# Fitting a nanobody to a DUF1987 protein

The nanobody covers a surface of β-strands and neighboring loops on a DUF1987 domain-containing protein from Bacteroidota, where nonpolar side chains lie among charged ones.

Target sequence: MSRFHLASTDKTPEVLFDTEKGMLRIEGCSIHENAEGFFRPLIEQAEAYAKQPARITTVWIGLSYFNSSSSKYLLDLLKVMDEIHLSGAGQVEMEWHHASDDLDMEEAGADYRSLLEMPVRLVGDAKA

Starting nanobody: EVQLVESGGGLVQAGGSLGLSCSASGLTYPPIYMGWYRQAPGKQREFVARITTLGLTDYADTVKGRFTISRDNAKNTVYLQMNSLKPEDTAVYYCSSDRGIDGDYWGQGTLVTVSS

Co-folded model of the target and the binder:
Amino acid sequence: MSRFHLASTDKTPEVLFDTEKGMLRIEGCSIHENAEGFFRPLIEQAEAYAKQPARITTVWIGLSYFNSSSSKYLLDLLKVMDEIHLSGAGQVEMEWHHASDDLDMEEAGADYRSLLEMPVRLVGDAKA
Amino acid sequence: EVQLVESGGGLVQAGGSLGLSCSASGLTYPPIYMGWYRQAPGKQREFVARITTLGLTDYADTVKGRFTISRDNAKNTVYLQMNSLKPEDTAVYYCSSDRGIDGDYWGQGTLVTVSS
Repeated sequence: MSRFHLASTDKTPEVLFDTEKGMLRIEGCSIHENAEGFFRPLIEQAEAYAKQPARITTVWIGLSYFNSSSSKYLLDLLKVMDEIHLSGAGQVEMEWHHASDDLDMEEAGADYRSLLEMPVRLVGDAKA
Repeated sequence: EVQLVESGGGLVQAGGSLGLSCSASGLTYPPIYMGWYRQAPGKQREFVARITTLGLTDYADTVKGRFTISRDNAKNTVYLQMNSLKPEDTAVYYCSSDRGIDGDYWGQGTLVTVSS
């Protein structure tokens, strides 16, 4: 089991996927025009992880902004995690972090929550 | 600076109970995981229990059913209730936390000795 880490860039978030601990963290901003190229490796790693997941998995999302292309692939990634929960292979939960005054990002989190069966907690941070 | 402080260690007879606590300070956000590891003399540090902010728990098979982990998110404090203690539970118990960012935090440890 390995730890996958991507440093953030101007257009892509930082990613940490620690399959031994059961932790997926995505923090920053996702505005790259080729969202598929960014997210596909993550989705593939999540699919491999789902075959033998940790007993609990936490997903931590803290995006200050993401474009519409990222929105689609982020959902695809989260659906892979949600399937771990739905199948009973492990317990999965998500924290969606947003700046406390960013109502649009709070609403985005609520929209994802409505599409997922795993528990999702929306967390307002002073500066997410 | 982040500090984790364990308390509650001591000497207890086999079959007895002991409660540990760990307070975290210097954190800007609640840790994703808080947990306990232990290290017996001459052995590697091993996982005991962990708990998420939403209350999901995970236990080592050797303690499941005897130990209970809980947490108070407002105080950033994690607790470990240890029941039906055995001499093999003797170890230094370390509190741990992980915020989902690079770098784990560890306490200095508290000694639990279980005598037969």

Numbering runs sequentially along each chain and follows no antibody scheme. At the start, the binder's CDR1 loop lies against target Ile56, Thr58 and Trp60. CDR2 reaches from target Arg55 to Glu93 and Glu95, while CDR3 meets target Lys21 and Arg25.

All structures and binding effects here are computed, and none has been tested experimentally. Each mutant is built from and compared with the reference, the best design so far.

## 1. What does T52I do in CDR2?

Predicted affinity falls sharply. Binder Thr52 rests against target Thr58 and Glu93 and hydrogen-bonds to the glutamate. Isoleucine is larger and lacks the hydroxyl, which may explain the loss, but the mutant cannot be placed reliably on the target.

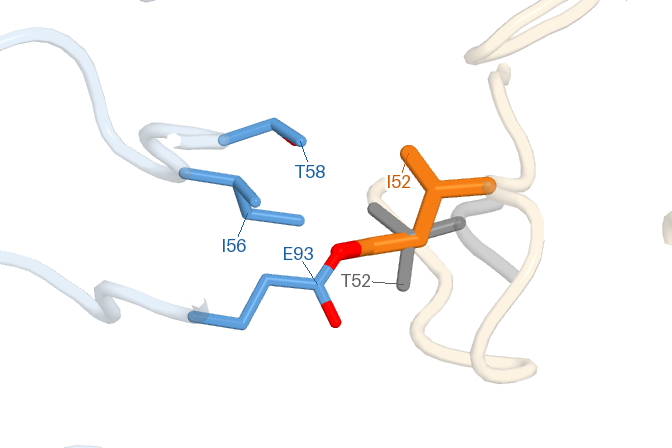
T52I is shown with target Ile56, Thr58 and Glu93, the old side chain in gray, the new one in orange and target residues in blue. Throughout, dashed lines are the polar contacts of just the one model drawn; the text counts only contacts that most of the models share.

## 2. How does G100S fare in CDR3?

Predicted affinity holds steady, so the reference stays. Binder Gly100 grazes target Leu16 and Met23, and serine makes similarly faint contact with Leu16 and Arg25. Binder Tyr33 gains a hydrogen bond to the backbone of target Thr58, without evident benefit.

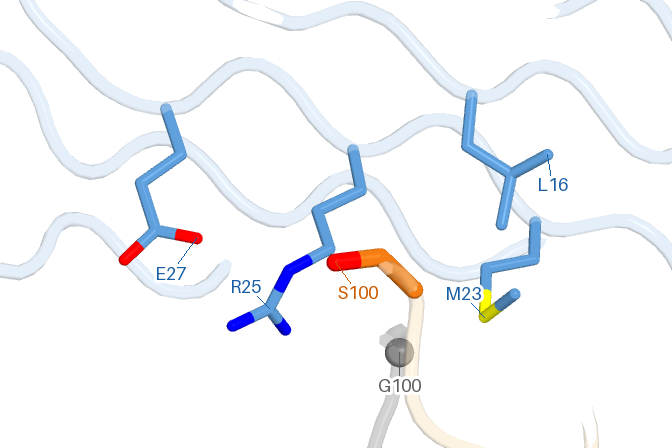
G100S is shown with target Leu16, Met23, Arg25 and Glu27.

## 3. What follows from I101N in CDR3?

Predicted affinity rises sharply, and this mutant becomes the reference. Binder Ile101 lies against target Arg25, whereas asparagine hydrogen-bonds to it. A polar amide probably suits this charged neighbor better than a hydrocarbon does. Binder Arg99 also gains a salt bridge to target Glu27, though it comes near the like charge of Arg25.

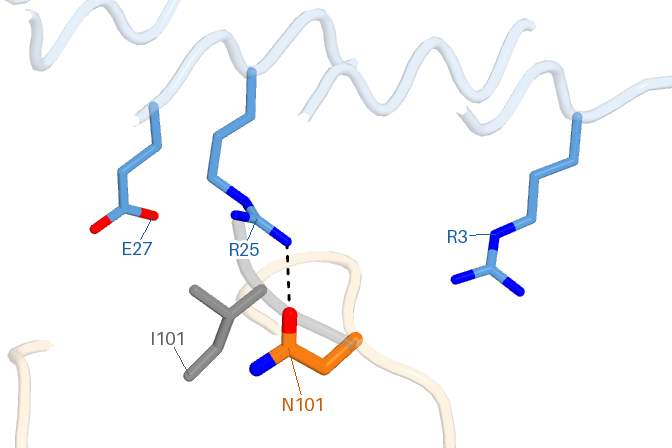
I101N is shown with target Arg3, Arg25 and Glu27.

## 4. What is the effect of L56N in CDR2?

There is a large fall in predicted affinity, and leucine stays. Binder Leu56 covers target Ile56, Gln91 and Glu93. Asparagine still touches Ile56 and hydrogen-bonds to Glu93, but loses the broader packing, while binder Tyr33 and Arg50 lose hydrogen bonds to the target backbone. The new polar contact apparently cannot replace leucine's fit.

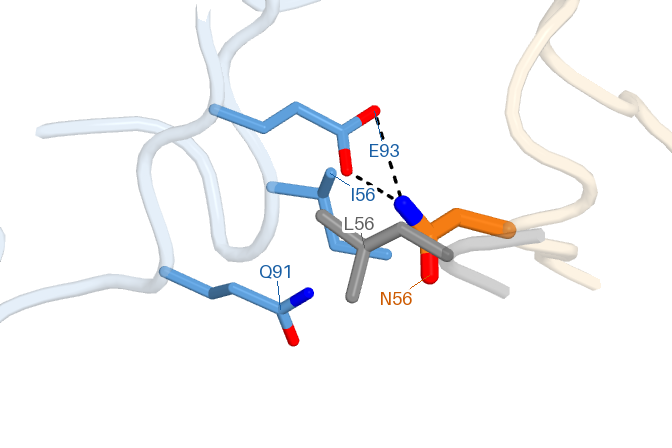
L56N is shown with target Ile56, Gln91 and Glu93.

## 5. What do Y33I, R50D, T53H and D58Y do together?

Predicted affinity falls steeply, and the changes are dropped. In the reference, binder Tyr33 and Arg50 hydrogen-bond to the backbone of target Lys21, binder Thr53 bonds to target Glu95, and binder Asp58 forms a salt bridge with target Arg55. The mutant replaces all these polar groups and yields no trustworthy complex, so no single change can be blamed.

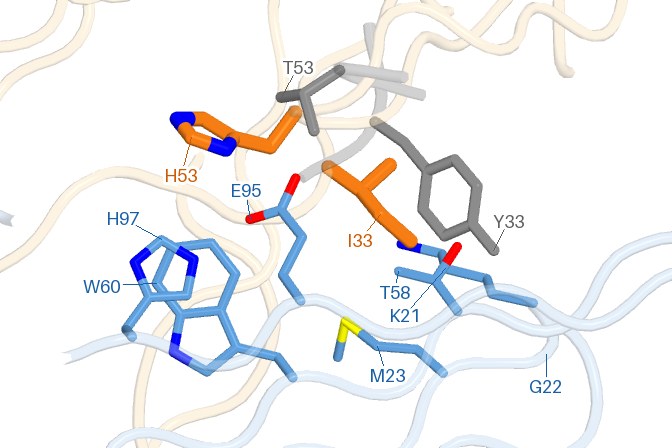
Y33I and T53H are shown with target residues including Lys21, Thr58 and Glu95.

## 6. How does the combination Y33F, D58E, R99D and G103D fare?

Predicted affinity falls, leaving the reference in place. Binder Phe33 keeps nonpolar contacts but lacks tyrosine's hydrogen bonds. The longer binder Glu58 still touches target Arg55, without the salt bridge. Binder Asp99 loses arginine's contacts with target Glu27 and Trp60, and position 103 makes no lasting contact either way. Any of these losses could contribute.

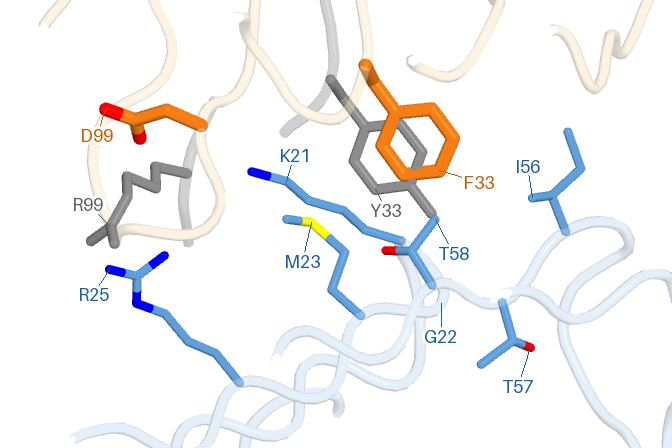
Y33F and R99D are shown with target residues including Met23, Arg25 and Thr58.

## 7. What does R99D do alone?

Predicted affinity falls a long way, so arginine is kept. Binder residue 99, in CDR3, retains its backbone hydrogen bond to target Arg25 but loses the salt bridge to Glu27 and the packing against Trp60. Aspartate may also be repelled by that glutamate. The contacts do not show why the previous mutant, which includes this change, suffers less.

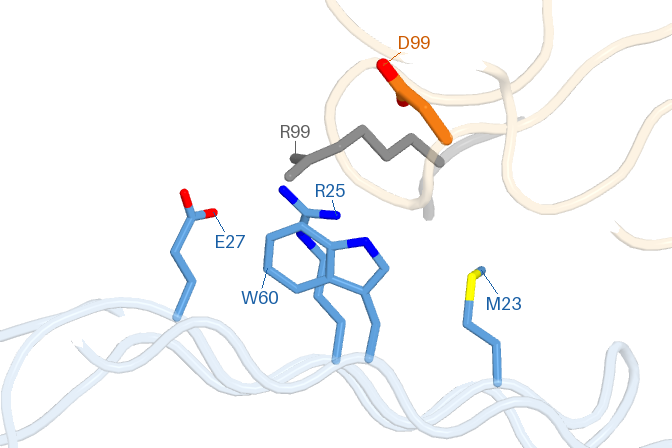
R99D is shown with target Met23, Arg25, Glu27 and Trp60.

## 8. What happens with L54Q in CDR2?

Predicted affinity rises, giving a new reference. Like the leucine it replaces, binder Gln54 lies against target Glu93 and Arg121, and it adds a hydrogen bond to the backbone of target Met94. Binder Tyr33 also gains one to the backbone of target Thr58. Unlike L56N, this change adds polar contact while preserving the packing, which is the likely advantage.

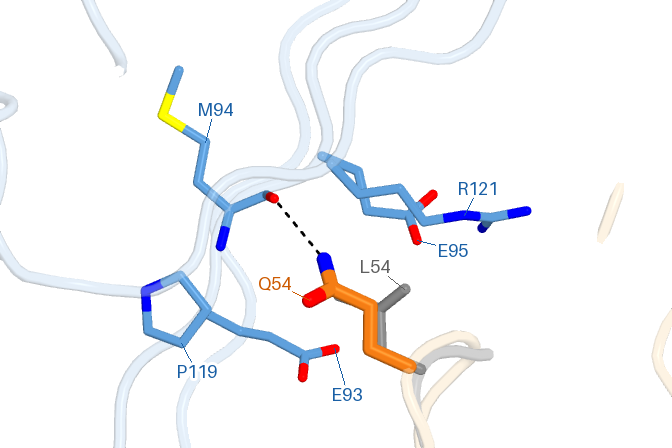
L54Q is shown with target residues including Glu93, Met94 and Arg121.

## 9. What comes of D58N, Y59S, D98N and N101Q?

Predicted affinity falls sharply, and the reference stands. Binder Asp58 and Asp98 pair with target Arg55 and Lys21 respectively, and neutral asparagines cannot form such salt bridges. The backbone of binder Tyr59 bonds to target Arg55, and binder Asn101 to target Arg25. Lost charge pairing is a plausible cause, but the mutant's placement is too uncertain to show which contacts survive.

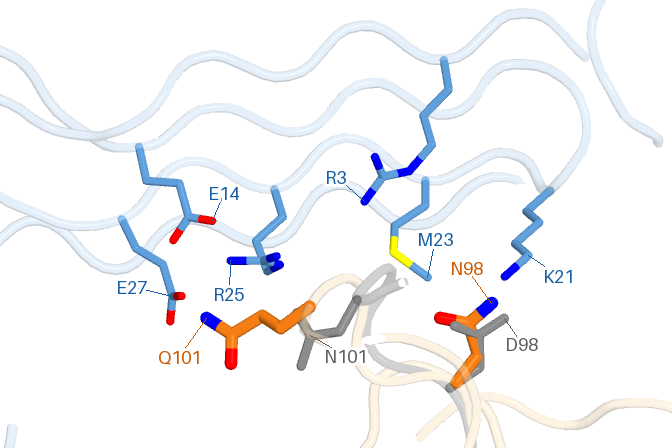
N101Q and D98N are laid onto the earlier design's pose, with target residues including Arg3, Lys21 and Arg25.

## 10. What does Y33L do in CDR1?

Predicted affinity falls, and the mutant is set aside. Binder Tyr33 touches target Met23 and Ile56 and hydrogen-bonds to Gly22 and Thr58. Leucine, shorter and without a hydroxyl, makes no consistent target contact here. New contacts from binder Tyr29 and Ile32 seem not to make up the difference.

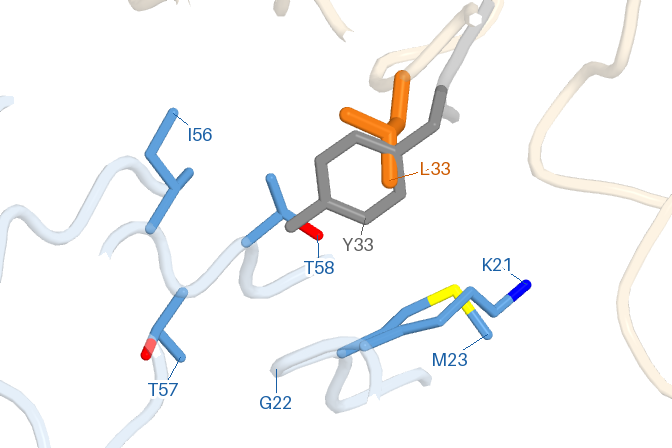
Y33L is shown with target residues including Gly22, Met23, Ile56 and Thr58.

## 11. What do Y33L, T53M, R99L and G103D do together?

Predicted affinity rises, and all four changes enter the reference. Binder Leu33 now settles against target Lys21, Met23 and Thr58. Binder Met53 trades threonine's hydrogen bond to target Glu95 for packing against it. Binder Leu99 gives up target Glu27 and Trp60 and only brushes Arg25, while binder Asp103 just reaches target Arg3.

Binder Tyr29 and Ile32 also engage target Arg25, perhaps because the like-charged binder Arg99 is gone. No single change can take the credit, but the contrast with Y33L alone shows how much a side chain depends on its surroundings.

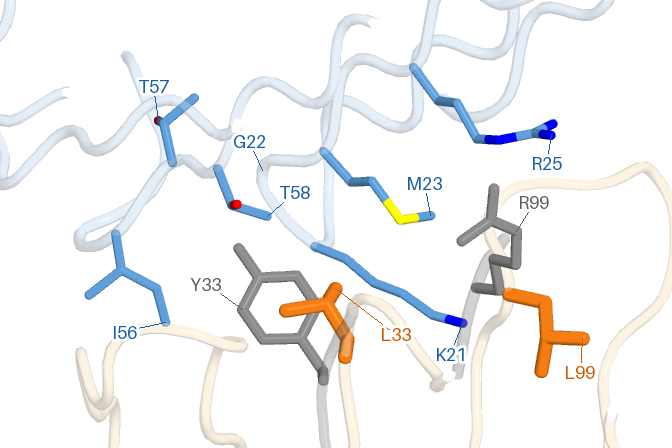
Y33L and R99L are shown with target residues including Lys21, Met23, Arg25 and Thr58.

## 12. How do Y29R, T57R, Y59N and G100F fare?

Predicted affinity falls steeply, and none is kept. Binder Arg29 pairs with target Glu27 but brings a positive charge beside Arg25. Binder Phe100 adds packing against target Met23, Arg25 and Trp60, while binder Ile32 loses target Arg25 and binder Leu33 loses target Thr58. Binder positions 57 and 59 keep their contacts. The bulky ring may displace CDR1, though this mutant cannot isolate that effect.

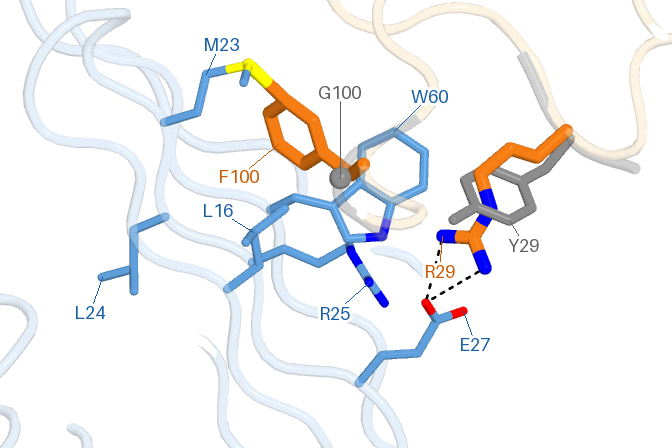
G100F and Y29R are shown with target residues including Met23, Arg25, Glu27 and Trp60.

## 13. What follows from D58E, Y59W, L99Y and N101M?

A large fall in predicted affinity leaves the reference unchanged. Binder Glu58 loses aspartate's salt bridge to target Arg55 and its contact with Ile56, and binder Trp59 loses the backbone hydrogen bond to that arginine. Binder Tyr99 still only skims target Arg25, and binder Met101 keeps the backbone bond that Asn101 now makes to target Arg3. Disruption around Arg55 is therefore the likeliest explanation.

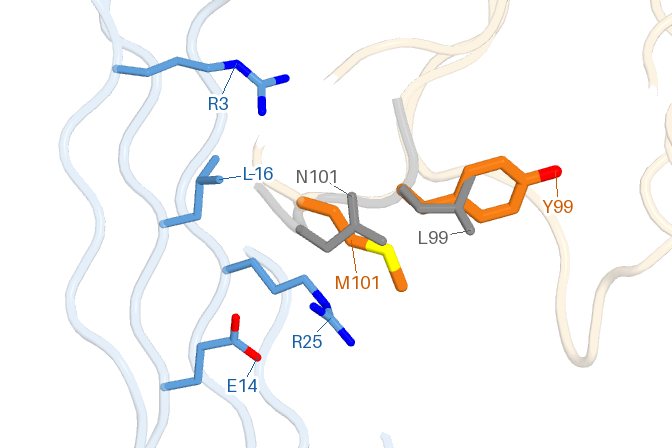
N101M and L99Y are shown with target Arg3, Glu14, Leu16 and Arg25.

## 14. What is the effect of D102N in CDR3?

Predicted affinity is about the same, so aspartate stays. Binder Asp102 rests on target His5, and asparagine adds a hydrogen bond there and contact with Leu16. Meanwhile, binder Asp98 and Asn101 lose their links to target Arg3, so gains and losses may cancel.

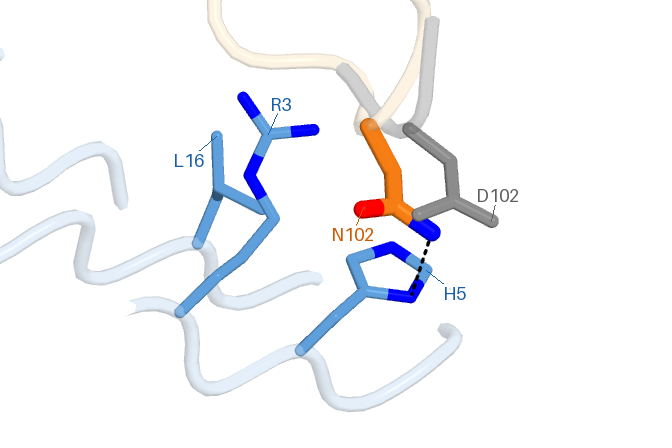
D102N is shown with target Arg3, His5 and Leu16.

## 15. What does Y29R do alone in CDR1?

Predicted affinity hardly moves, and the reference is retained. Binder Tyr29 touches and hydrogen-bonds to target Arg25. Arginine instead forms a salt bridge with target Glu27, probably offset by repulsion from Arg25. This change alone therefore does not account for the fall in mutant 12.

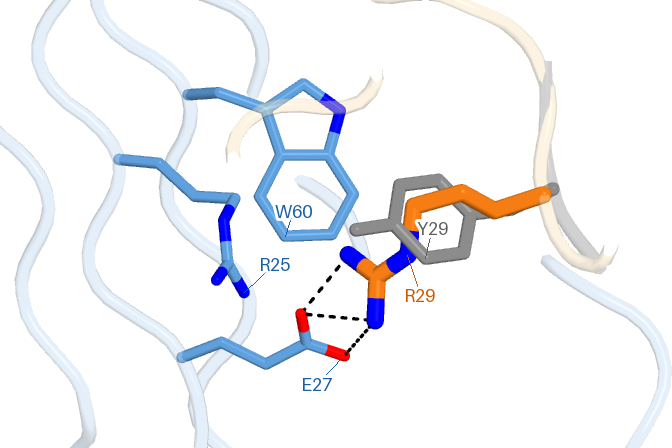
Y29R is shown with target Arg25, Glu27 and Trp60.

## 16. What happens with Y29T?

Predicted affinity stays level, and the change is not adopted. The smaller binder Thr29 loses tyrosine's hold on target Arg25 and finds no stable partner, suggesting that this contact contributes little.

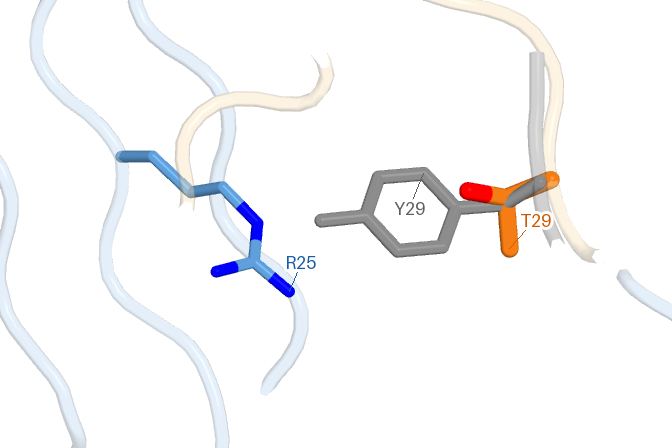
Y29T is shown with target Arg25.

## 17. How does T57N fare in CDR2?

Predicted affinity is essentially unchanged, and threonine stays. Either side chain at binder position 57 only grazes target Ile56, so there is probably little to gain or lose.

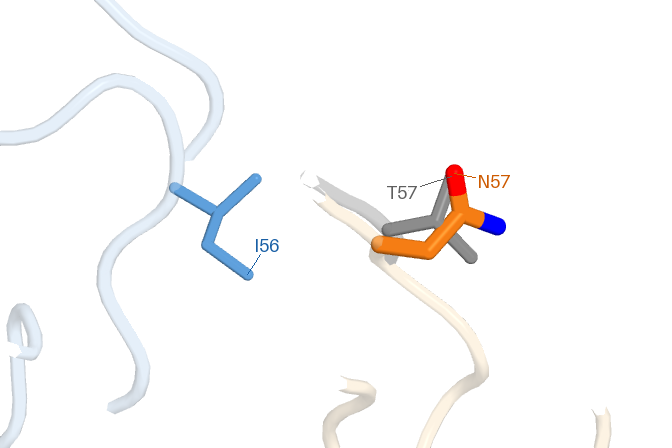
T57N is shown with target Ile56.

## The resulting design

The best design is mutant 11, which carries Y33L, T53M, L54Q, R99L, I101N and G103D relative to the start. Its predicted affinity is far higher than the starting nanobody's, and its interface is modeled with confidence.

Final sequence: EVQLVESGGGLVQAGGSLGLSCSASGLTYPPILMGWYRQAPGKQREFVARITMQGLTDYADTVKGRFTISRDNAKNTVYLQMNSLKPEDTAVYYCSSDLGNDDDYWGQGTLVTVSS

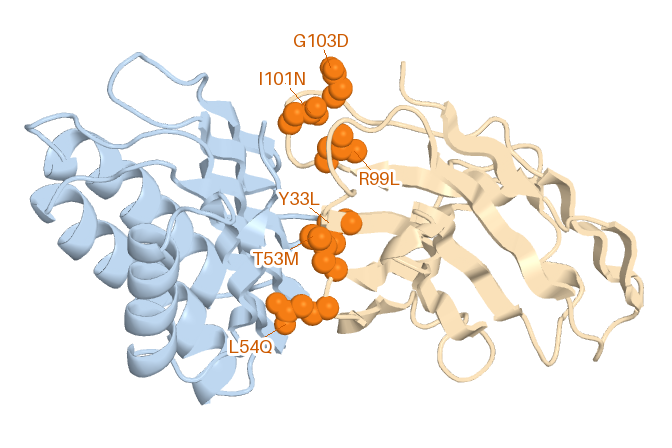
The final complex shows the target in pale blue and the binder in pale orange, with side chains that differ from the start as orange spheres.

## What this target wants from a binder

In CDR2, the predictions favor a small hydroxyl side chain at binder position 52 beside target Glu93, and leucine at binder position 56 across target Ile56 and Gln91. Glutamine at binder position 54 both packs and reaches the target backbone. Binder Asp58 appears to have the charge and length for target Arg55, though that evidence comes only from combined changes.

In CDR3, the predictions favor asparagine over isoleucine at binder position 101, and the final design keeps acidic Asp98 and Asp104 facing target Lys21. In CDR1, binder Ile32 and Leu33 supply nonpolar contact around target Met23, but leucine is favored over tyrosine only in the mutant that also carries Met53, Leu99 and Asp103. Binder positions 29, 57, 100 and 102 tolerate the single changes tried.

The predictions argue against isoleucine at binder position 52, asparagine at 56 and aspartate at 99. More generally, they favor new hydrogen bonds that preserve neighboring contacts, and suggest caution with bulk or polarity that disturbs the existing fit.